# Fitting a nanobody to a helical face of a Sorangium DUF7716 protein

A surface that mixes charged side chains with exposed nonpolar ones poses a double problem. A binder must cover the nonpolar patches while compensating any charged group that it takes out of water. The target here, a DUF7716 domain-containing protein from Sorangium, presents such a surface across its helices and neighboring loops. The binder is a nanobody of 121 residues.

Target sequence: MGTPLLKEVLQNWQKYEPDDDIYVPSGTIVTLDTPVTILPFDRHRPRRFEDLEYILSFEQVRDAIVGLEAQLRRETSAEERLAAVLHYARYDAFIDPQHVSVGRLRE

Starting nanobody: EVQLVESGGGTVQPGGSLRLSCEVSGTTLRIVAMGWDRQAPGKQRELVATIMSKGQTNYADSVKGRFAISRDKDKNTVYLEMNNLKPEDTAVYYCDVFLYDSYSPTSTLSWGQGTQVTVSS

Here is the predicted structure of the unmutated complex.
């Protein structure tokens, strides 16, 4: 329903279907205020279409956040979740917990 | 019920080496991370090393370069190779496992009963 902000999605990450994919407007810097489009997985949908760009699936969102929480041994903030998710989308890897603070993650 | 069985502890002289092993069984949940904590008498429990399901590792600064964590994915077994041991490494070492159930969903950290490592002359 609508185009939720990424902050809202990351605050409620567990309620989304693992097979759903997250798209952002093409060419944008992704932040907590980025509007996102969530679509069911479709093997025929290109990674870029209709000015949208795929960033990752909710299965990957779950991996990124749960992996960070396993390392930190605590629940995480939306800011920490964003860092973990963007790292996972770029590198297909868990983020180093020493780099999750907003001031320590560089562009 | 998840079971963690540690082995490999003992007493060594400074500069010595030990290899800890931990076998995890009794669970069908996804293992997100395996690792080792330690607790010396009168001190807080501290994270020593972690290995993630994708193979990434992390170490406490006090052990970096001296300890190496690894796992055998086929046996759900994690190892801690401890080299150049120092008196300050003396502690009970606990194997831990971080489990995730995407169905519920819930996360659970479980640990074993621990194995003693003593570094003394």
């Amino acid at each position: 329903m609508g185009t939720p902000l990424l902050k809202e999605v990351l605050q409620n990450w567990q309620k989304y279907e693992p097979d759903d994919d997250i798209y952002v407007p093409s060419g944008t810097i992704v932040t907590l205020d980025t509007p996102v489009t969530i679509l069911p997985f479709d093997r025929h949908r290109p990674r870029r279409f209709e000015d949208l760009e795929y960033i990752l699936s909710f299965e990957q969102v779950r991996d990124a956040i749960v992996g960070l929480e396993a390392q930190l041994r605590r629940e995480t903030s939306a800011e920490e979740r964003l860092a973990a998710v963007l790292h996972y989308a770029r590198y297909d890897a868990f983020i180093d917990p020493q780099h999750v603070s907003v001031g320590r993650l560089r562009e | 019920e998840v079971q963690l069985v540690e082995s490999g502890g003992g007493t060594v002289q400074p500069g010595g080496s030990l290899r800890l092993s931990c076998e995890v069984s009794g669970t069908t949940l996804r293992i997100v991370a395996m690792g080792w904590d330690r607790q010396a008498p009168g001190k807080q429990r501290e994270l020593v090393a972690t290995i993630m399901s994708k193979g990434q590792t992390n170490y406490a600064d006090s052990v970096k370069g001296r300890f190496a964590i690894s796992r055998d994915k086929d046996k759900n077994t994690v190892y801690l190779e401890m080299n150049n041991l120092k008196p300050e490494d003396t502690a009970v070492y606990y194997c831990d496992v971080f489990l995730y159930d995407s169905y519920s969903p819930t996360s659970t950290l479980s640990w074993g009963q621990g194995t003693q490592v003593t570094v003394s002359s």

All structures and binding effects described here are computed estimates that await experimental confirmation. Residues are numbered sequentially along each chain, without an antibody numbering scheme. Every substitution is made in the binder, and each trial is compared with the parent sequence, meaning the best design up to that point.

## 1. Glycine in place of Ser102

Ser102, in the binder's CDR3 loop, only grazes the target's Arg62. The predicted change in binding with glycine in its place is a decrease. The variant has no reliable modelled placement, so contacts cannot explain the loss, although glycine may make the loop more costly to order. Serine stays.

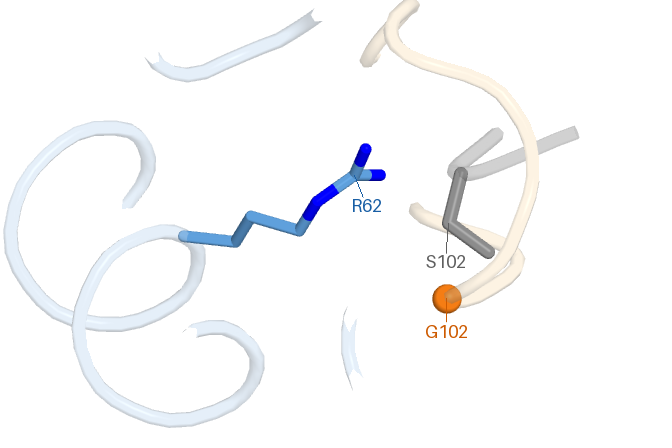
Glycine in place of Ser102 near the target's Arg62, with the old side chain gray, the new residue orange and the target's residues blue. Only one of the repeated predictions is pictured each time, with dashes for its possible hydrogen bonds; some don't hold up in repeat predictions, and the text doesn't count them.

## 2. Phenylalanine in place of Tyr100

Tyr100 of CDR3 hydrogen-bonds to the target's Arg62 and rests against its Val66. What phenylalanine does to predicted binding is strengthen it.

The new ring lies against the target's Trp13, Arg62 and Val66. Elsewhere, the binder's Lys54 gains a hydrogen bond to the backbone of target Asp92, and the binder's Pro105 meets target Arg62. Losing the hydroxyl probably lets the ring settle into a largely nonpolar patch. The substitution is carried forward.

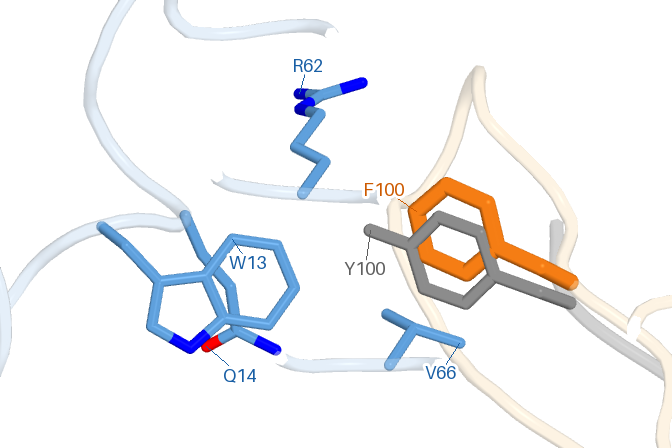
Phenylalanine in place of Tyr100, with the target's Trp13, Gln14, Arg62 and Val66.

## 3. Valine in place of both Thr50 and Asp96

The binder's Asp96, in CDR3, forms a salt bridge with the target's Arg73, which Thr50 of CDR2 only brushes. Here valine at both positions lowers predicted binding sharply.

Val96 scarcely reaches Arg73, Val50 makes only glancing contact with target Gln71, and the binder's Lys54 loses its hydrogen bonds to target Tyr88 and the Asp92 backbone. Some new packing appears elsewhere. Poorer engagement of Arg73 is a plausible cause, but the substitutions cannot be judged separately. Neither is kept.

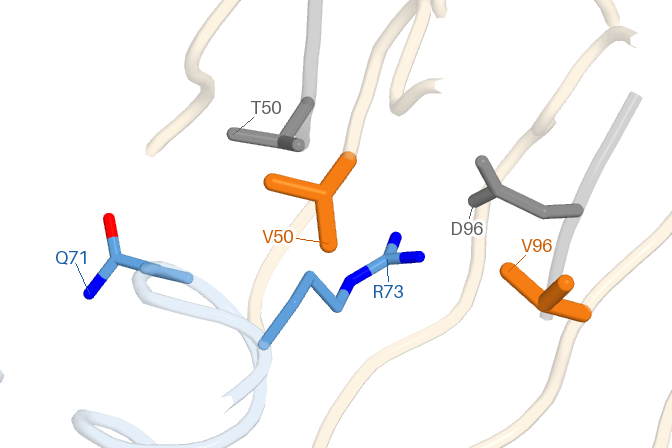
Valine in place of Asp96 and of Thr50, with the target's Gln71 and Arg73.

## 4. Phenylalanine in place of Met52

Met52 of CDR2 nestles among the target's Gly67, Gln71 and Phe94. In this binder, phenylalanine there greatly reduces predicted binding. No dependable bound structure emerges. Possibly a flexible methionine follows a contour that a broad, rigid ring cannot. The parent sequence stands.

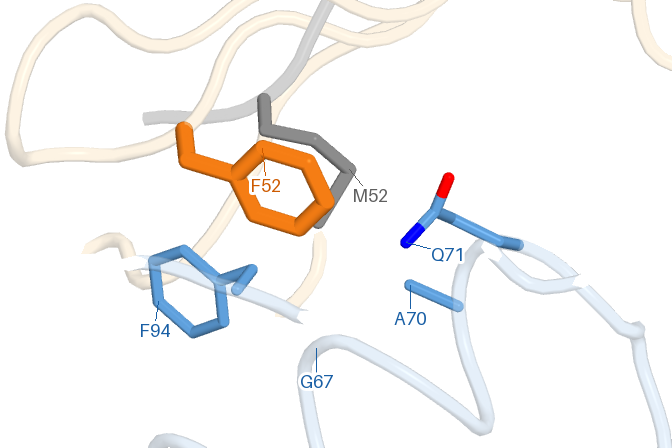
Phenylalanine in place of Met52, with the target's Gly67, Ala70, Gln71 and Phe94.

## 5. Asparagine in place of Gln56, glycine in place of Pro105

Gln56 of CDR2 lies against the target's Phe94 and hydrogen-bonds to its backbone, while Pro105 of CDR3 contacts target Gln14 and Arg62. Next to the parent sequence, the variant with asparagine and glycine is predicted to bind far worse.

Its placement is uncertain. The shorter amide may fall short of the backbone, glycine may loosen a loop that proline restrains, or both. The pair is dropped.

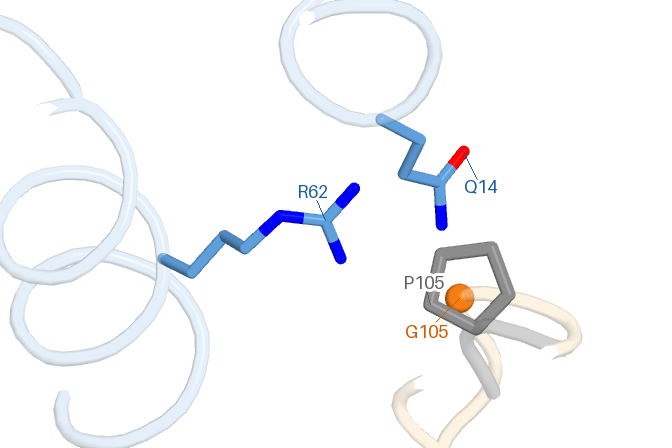
Glycine in place of Pro105, with the target's Gln14 and Arg62.

## 6. Lysine in place of Val32

Val32 of CDR1 makes a nonpolar contact with the target's Val66. The thing to know about lysine here is that it greatly weakens the computed interaction. No trustworthy geometry results, but a long, charged side chain is probably hard to bury against this part of the helix. Valine is retained.

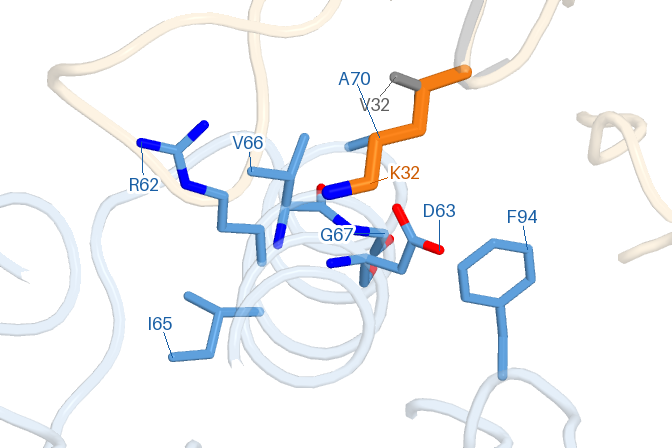
Lysine in place of Val32, with the variant laid onto the earlier design's pose near the target's Asp63, Val66, Gly67, Ala70 and Phe94.

## 7. Asparagine in place of Thr50, leucine in place of Phe100

Thr50 sits at the edge of the target's Arg73, and Phe100 covers target Trp13, Arg62 and Val66. The predicted change in binding with asparagine and leucine is a large decrease.

Leu100 keeps only the Arg62 contact, and Asn50 hardly reaches target Ala70. Among other shifts, the backbone of the binder's Ser102 loses a hydrogen bond to Arg62. Leucine may be too small to span the patch, though asparagine could share the blame. Both are discarded.

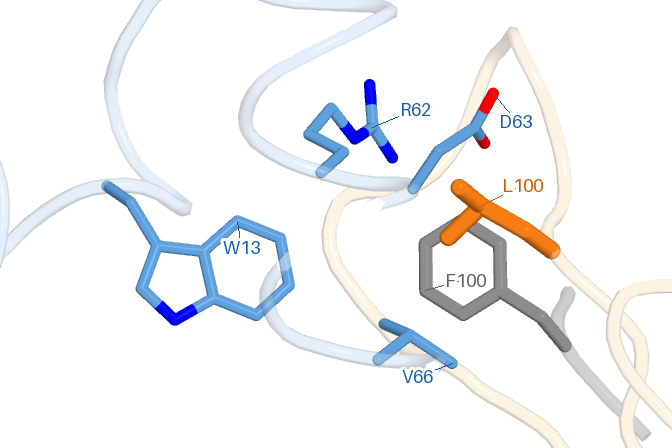
Leucine in place of Phe100, with the target's Trp13, Arg62, Asp63 and Val66.

## 8. Glycine in place of Arg30

Arg30 of CDR1 forms a salt bridge with the target's Asp63. What glycine does to predicted binding is weaken it severely. The variant cannot be placed with confidence. Loss of the charge pair is the likely cost, perhaps compounded by a looser loop. Arginine stays.

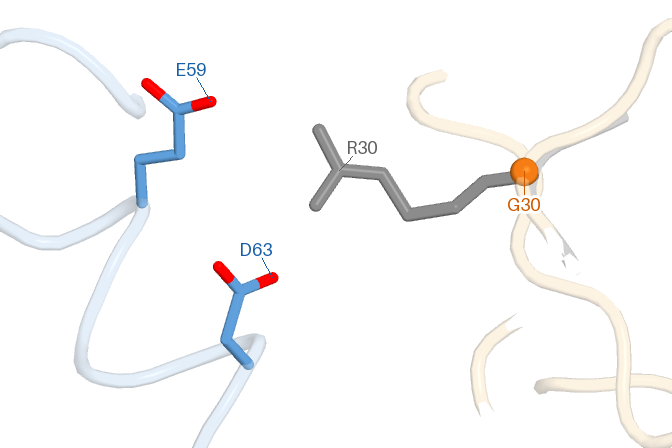
Glycine in place of Arg30, with the target's Glu59 and Asp63.

## 9. Threonine in place of Ser53

Ser53 of CDR2 lightly touches the target's Phe94. Here threonine lowers predicted binding. It touches Phe94 just as lightly, so the contacts do not explain the result. The added methyl group may disturb the loop itself. Serine remains.

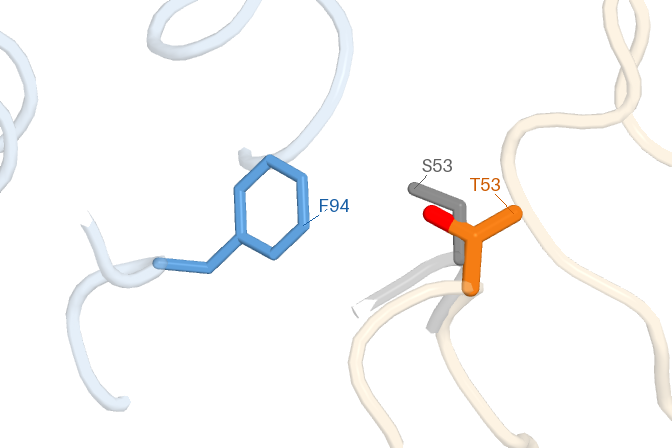
Threonine in place of Ser53, beside the target's Phe94.

## 10. Arginine in place of Ser53, tryptophan in place of Phe100

Ser53 borders the target's Phe94, while Phe100 lies on target Trp13, Arg62 and Val66. In this binder, arginine and tryptophan together reduce predicted binding by a wide margin.

Arg53 gains a salt bridge with target Asp63 and leans on Phe94. Trp100 still meets Trp13 and Val66, but neither it nor the binder's Pro105 now packs against Arg62. Either bulky residue may strain its loop enough to outweigh the new charge pair. Neither is carried forward.

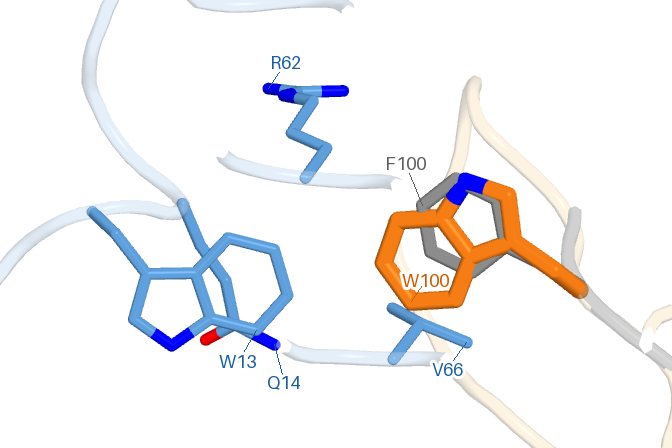
Tryptophan in place of Phe100, with the target's Trp13, Gln14, Arg62 and Val66.

## 11. Tryptophan in place of Gln56

Gln56 holds the target's Phe94 through packing and a hydrogen bond to its backbone. Next to the parent sequence, the tryptophan variant is expected to bind far worse. Its contacts cannot be assigned reliably, but an indole probably cannot reproduce the geometry of a slender amide reaching for the backbone. Glutamine is kept.

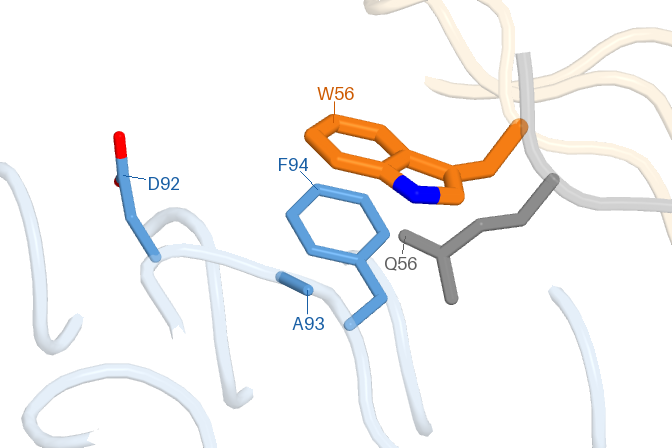
Tryptophan in place of Gln56, with the target's Asp92, Ala93 and Phe94.

## 12. Tryptophan in place of Phe100, methionine in place of Ser107

Phe100 contacts the target's Trp13, Arg62 and Val66, and Ser107, also in CDR3, skims that same valine. The thing to know about tryptophan and methionine together is that they greatly weaken the predicted interaction.

No convincing bound arrangement is found. The enlarged side chains may crowd the space around Val66, although neither is tested alone. The parent sequence is unchanged.

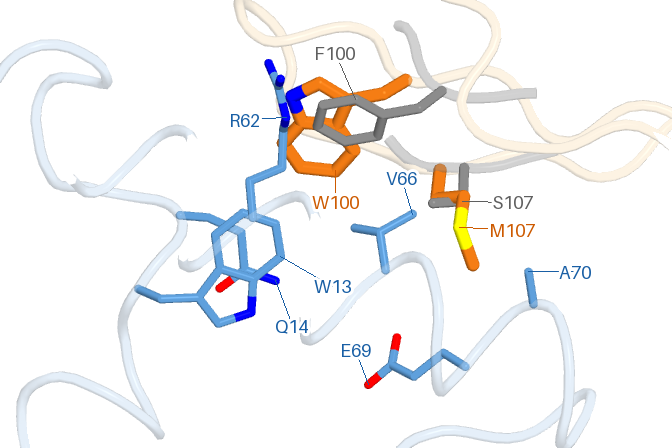
Tryptophan in place of Phe100 and methionine in place of Ser107, with the target's Trp13, Arg62, Val66, Glu69 and Ala70.

## 13. Tyrosine in place of Asp96

The binder's Asp96 pairs its charge with the target's Arg73. The predicted change in binding with tyrosine is an increase.

Tyr96 packs against Arg73, and an aromatic face is generally a good partner for arginine. Because the binder's framework Asp37 also forms a salt bridge with Arg73, a ring may be worth more here than another carboxylate, which is costly to take out of water. The valine of trial 3 offers neither charge nor reach. Tyrosine joins the parent sequence.

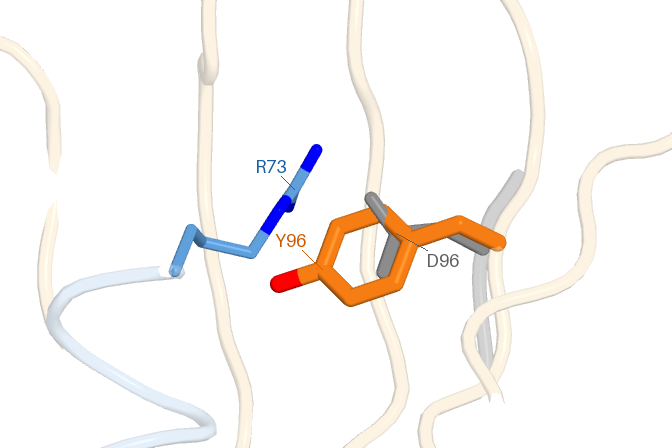
Tyrosine in place of Asp96, beside the target's Arg73.

## 14. Tyrosine in place of Phe98, threonine in place of Pro105

Phe98 of CDR3 rests on the target's Glu69 and Ala70. Pro105 touches target Gln14 and Arg62, and its backbone hydrogen-bonds to Gln14. What tyrosine and threonine together do to predicted binding is strengthen it.

Tyr98 keeps the same partners, while Thr105 preserves the Gln14 interactions and gives up Arg62. These contacts do not explain the gain, and neither substitution can be credited alone. Both are carried forward.

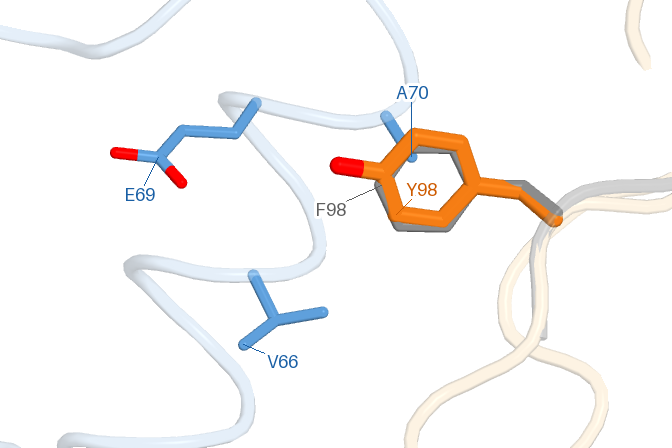
Tyrosine in place of Phe98, with the target's Val66, Glu69 and Ala70.

## 15. Asparagine in place of Tyr98

Tyr98 covers Glu69 and Ala70 on the target's helix. Here asparagine lowers predicted binding steeply.

The modelled nanobody adopts a different pose, in which Asn98 hydrogen-bonds to the backbone of target Lys15 and lies against target Tyr16. This suggests that a ring at position 98, whether phenylalanine or tyrosine, helps seat the binder on the helix. Tyrosine stays.

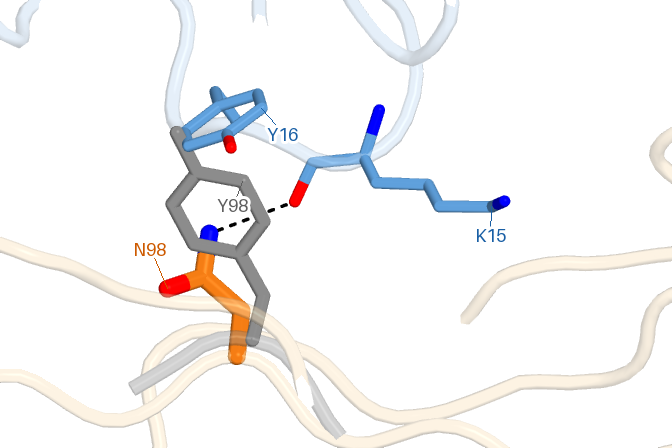
Asparagine in place of Tyr98, with the old binder laid onto the new pose near the target's Lys15 and Tyr16.

## 16. Threonine in place of Met52, tryptophan in place of Ser53

Met52 fits against the target's Gly67, Gln71 and Phe94, and Ser53 just reaches Phe94. In this binder, threonine and tryptophan together greatly reduce predicted binding.

Thr52 retains Gln71 and Phe94 but loses Gly67, and Trp53 finds no steady partner, although the binder's Val32 gains contact with target Ala70. Threonine may leave a gap, or tryptophan may distort CDR2. Neither is kept.

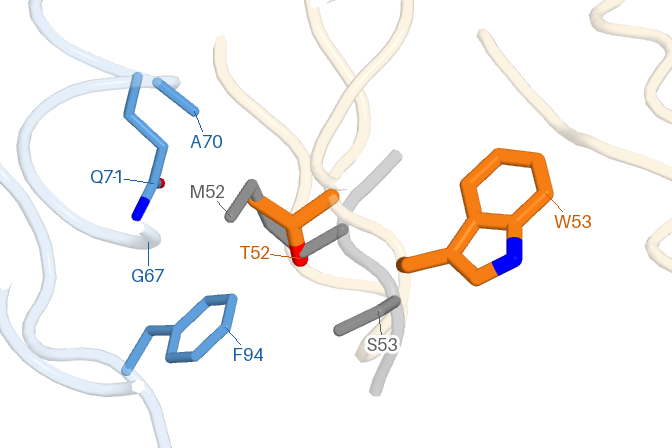
Threonine in place of Met52 and tryptophan in place of Ser53, with the target's Gly67, Ala70, Gln71 and Phe94.

## The resulting design

The best design is that of trial 14, which is predicted to bind far better than the starting nanobody and has a confidently modelled interface. Its substitutions all lie in CDR3: tyrosine in place of Asp96, tyrosine in place of Phe98, phenylalanine in place of Tyr100 and threonine in place of Pro105.

Final sequence: EVQLVESGGGTVQPGGSLRLSCEVSGTTLRIVAMGWDRQAPGKQRELVATIMSKGQTNYADSVKGRFAISRDKDKNTVYLEMNNLKPEDTAVYYCYVYLFDSYSTTSTLSWGQGTQVTVSS

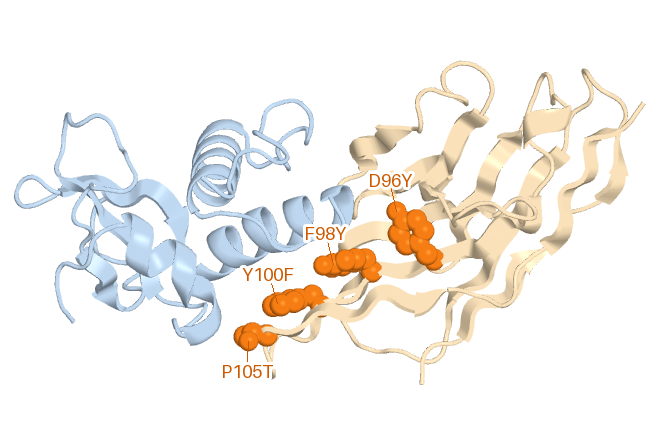
The whole final complex, with the target pale blue, the binder pale orange and the side chains that differ from the start as orange spheres.

## What this target wants from a binder

The predictions favor aromatic rings along CDR3: tyrosine at 96 against the target's Arg73, a ring at 98 over its Glu69 and Ala70, and phenylalanine at 100 on its Trp13 and Val66. Tyrosine at 98 is favored in combination with threonine at 105, whose backbone bonds to target Gln14. The predictions also favor keeping compact Val32 against target Val66, and flexible Met52 among target Gly67, Gln71 and Phe94.

Polar partners complete the modelled interface. The binder's Arg30, Asp37 and Lys54 pair with the target's Asp63, Arg73 and Asp92, respectively, while its Gln56 and Asn58 hydrogen-bond to the target's Phe94 backbone and Gln71. Of these binder residues, only Arg30 and Gln56 are varied, and the predictions favor keeping both.

The single substitutions disfavor glycine at binder position 30 or 102, lysine at 32, phenylalanine at 52, threonine at 53, tryptophan at 56 and asparagine at 98. Valine at 96 and leucine or tryptophan at 100 are also suspect, though each appears only alongside another change. A salt bridge alone is an unreliable guide on this surface: one variant gains one and is predicted to bind far worse, while another trades one for a ring and is predicted to bind better.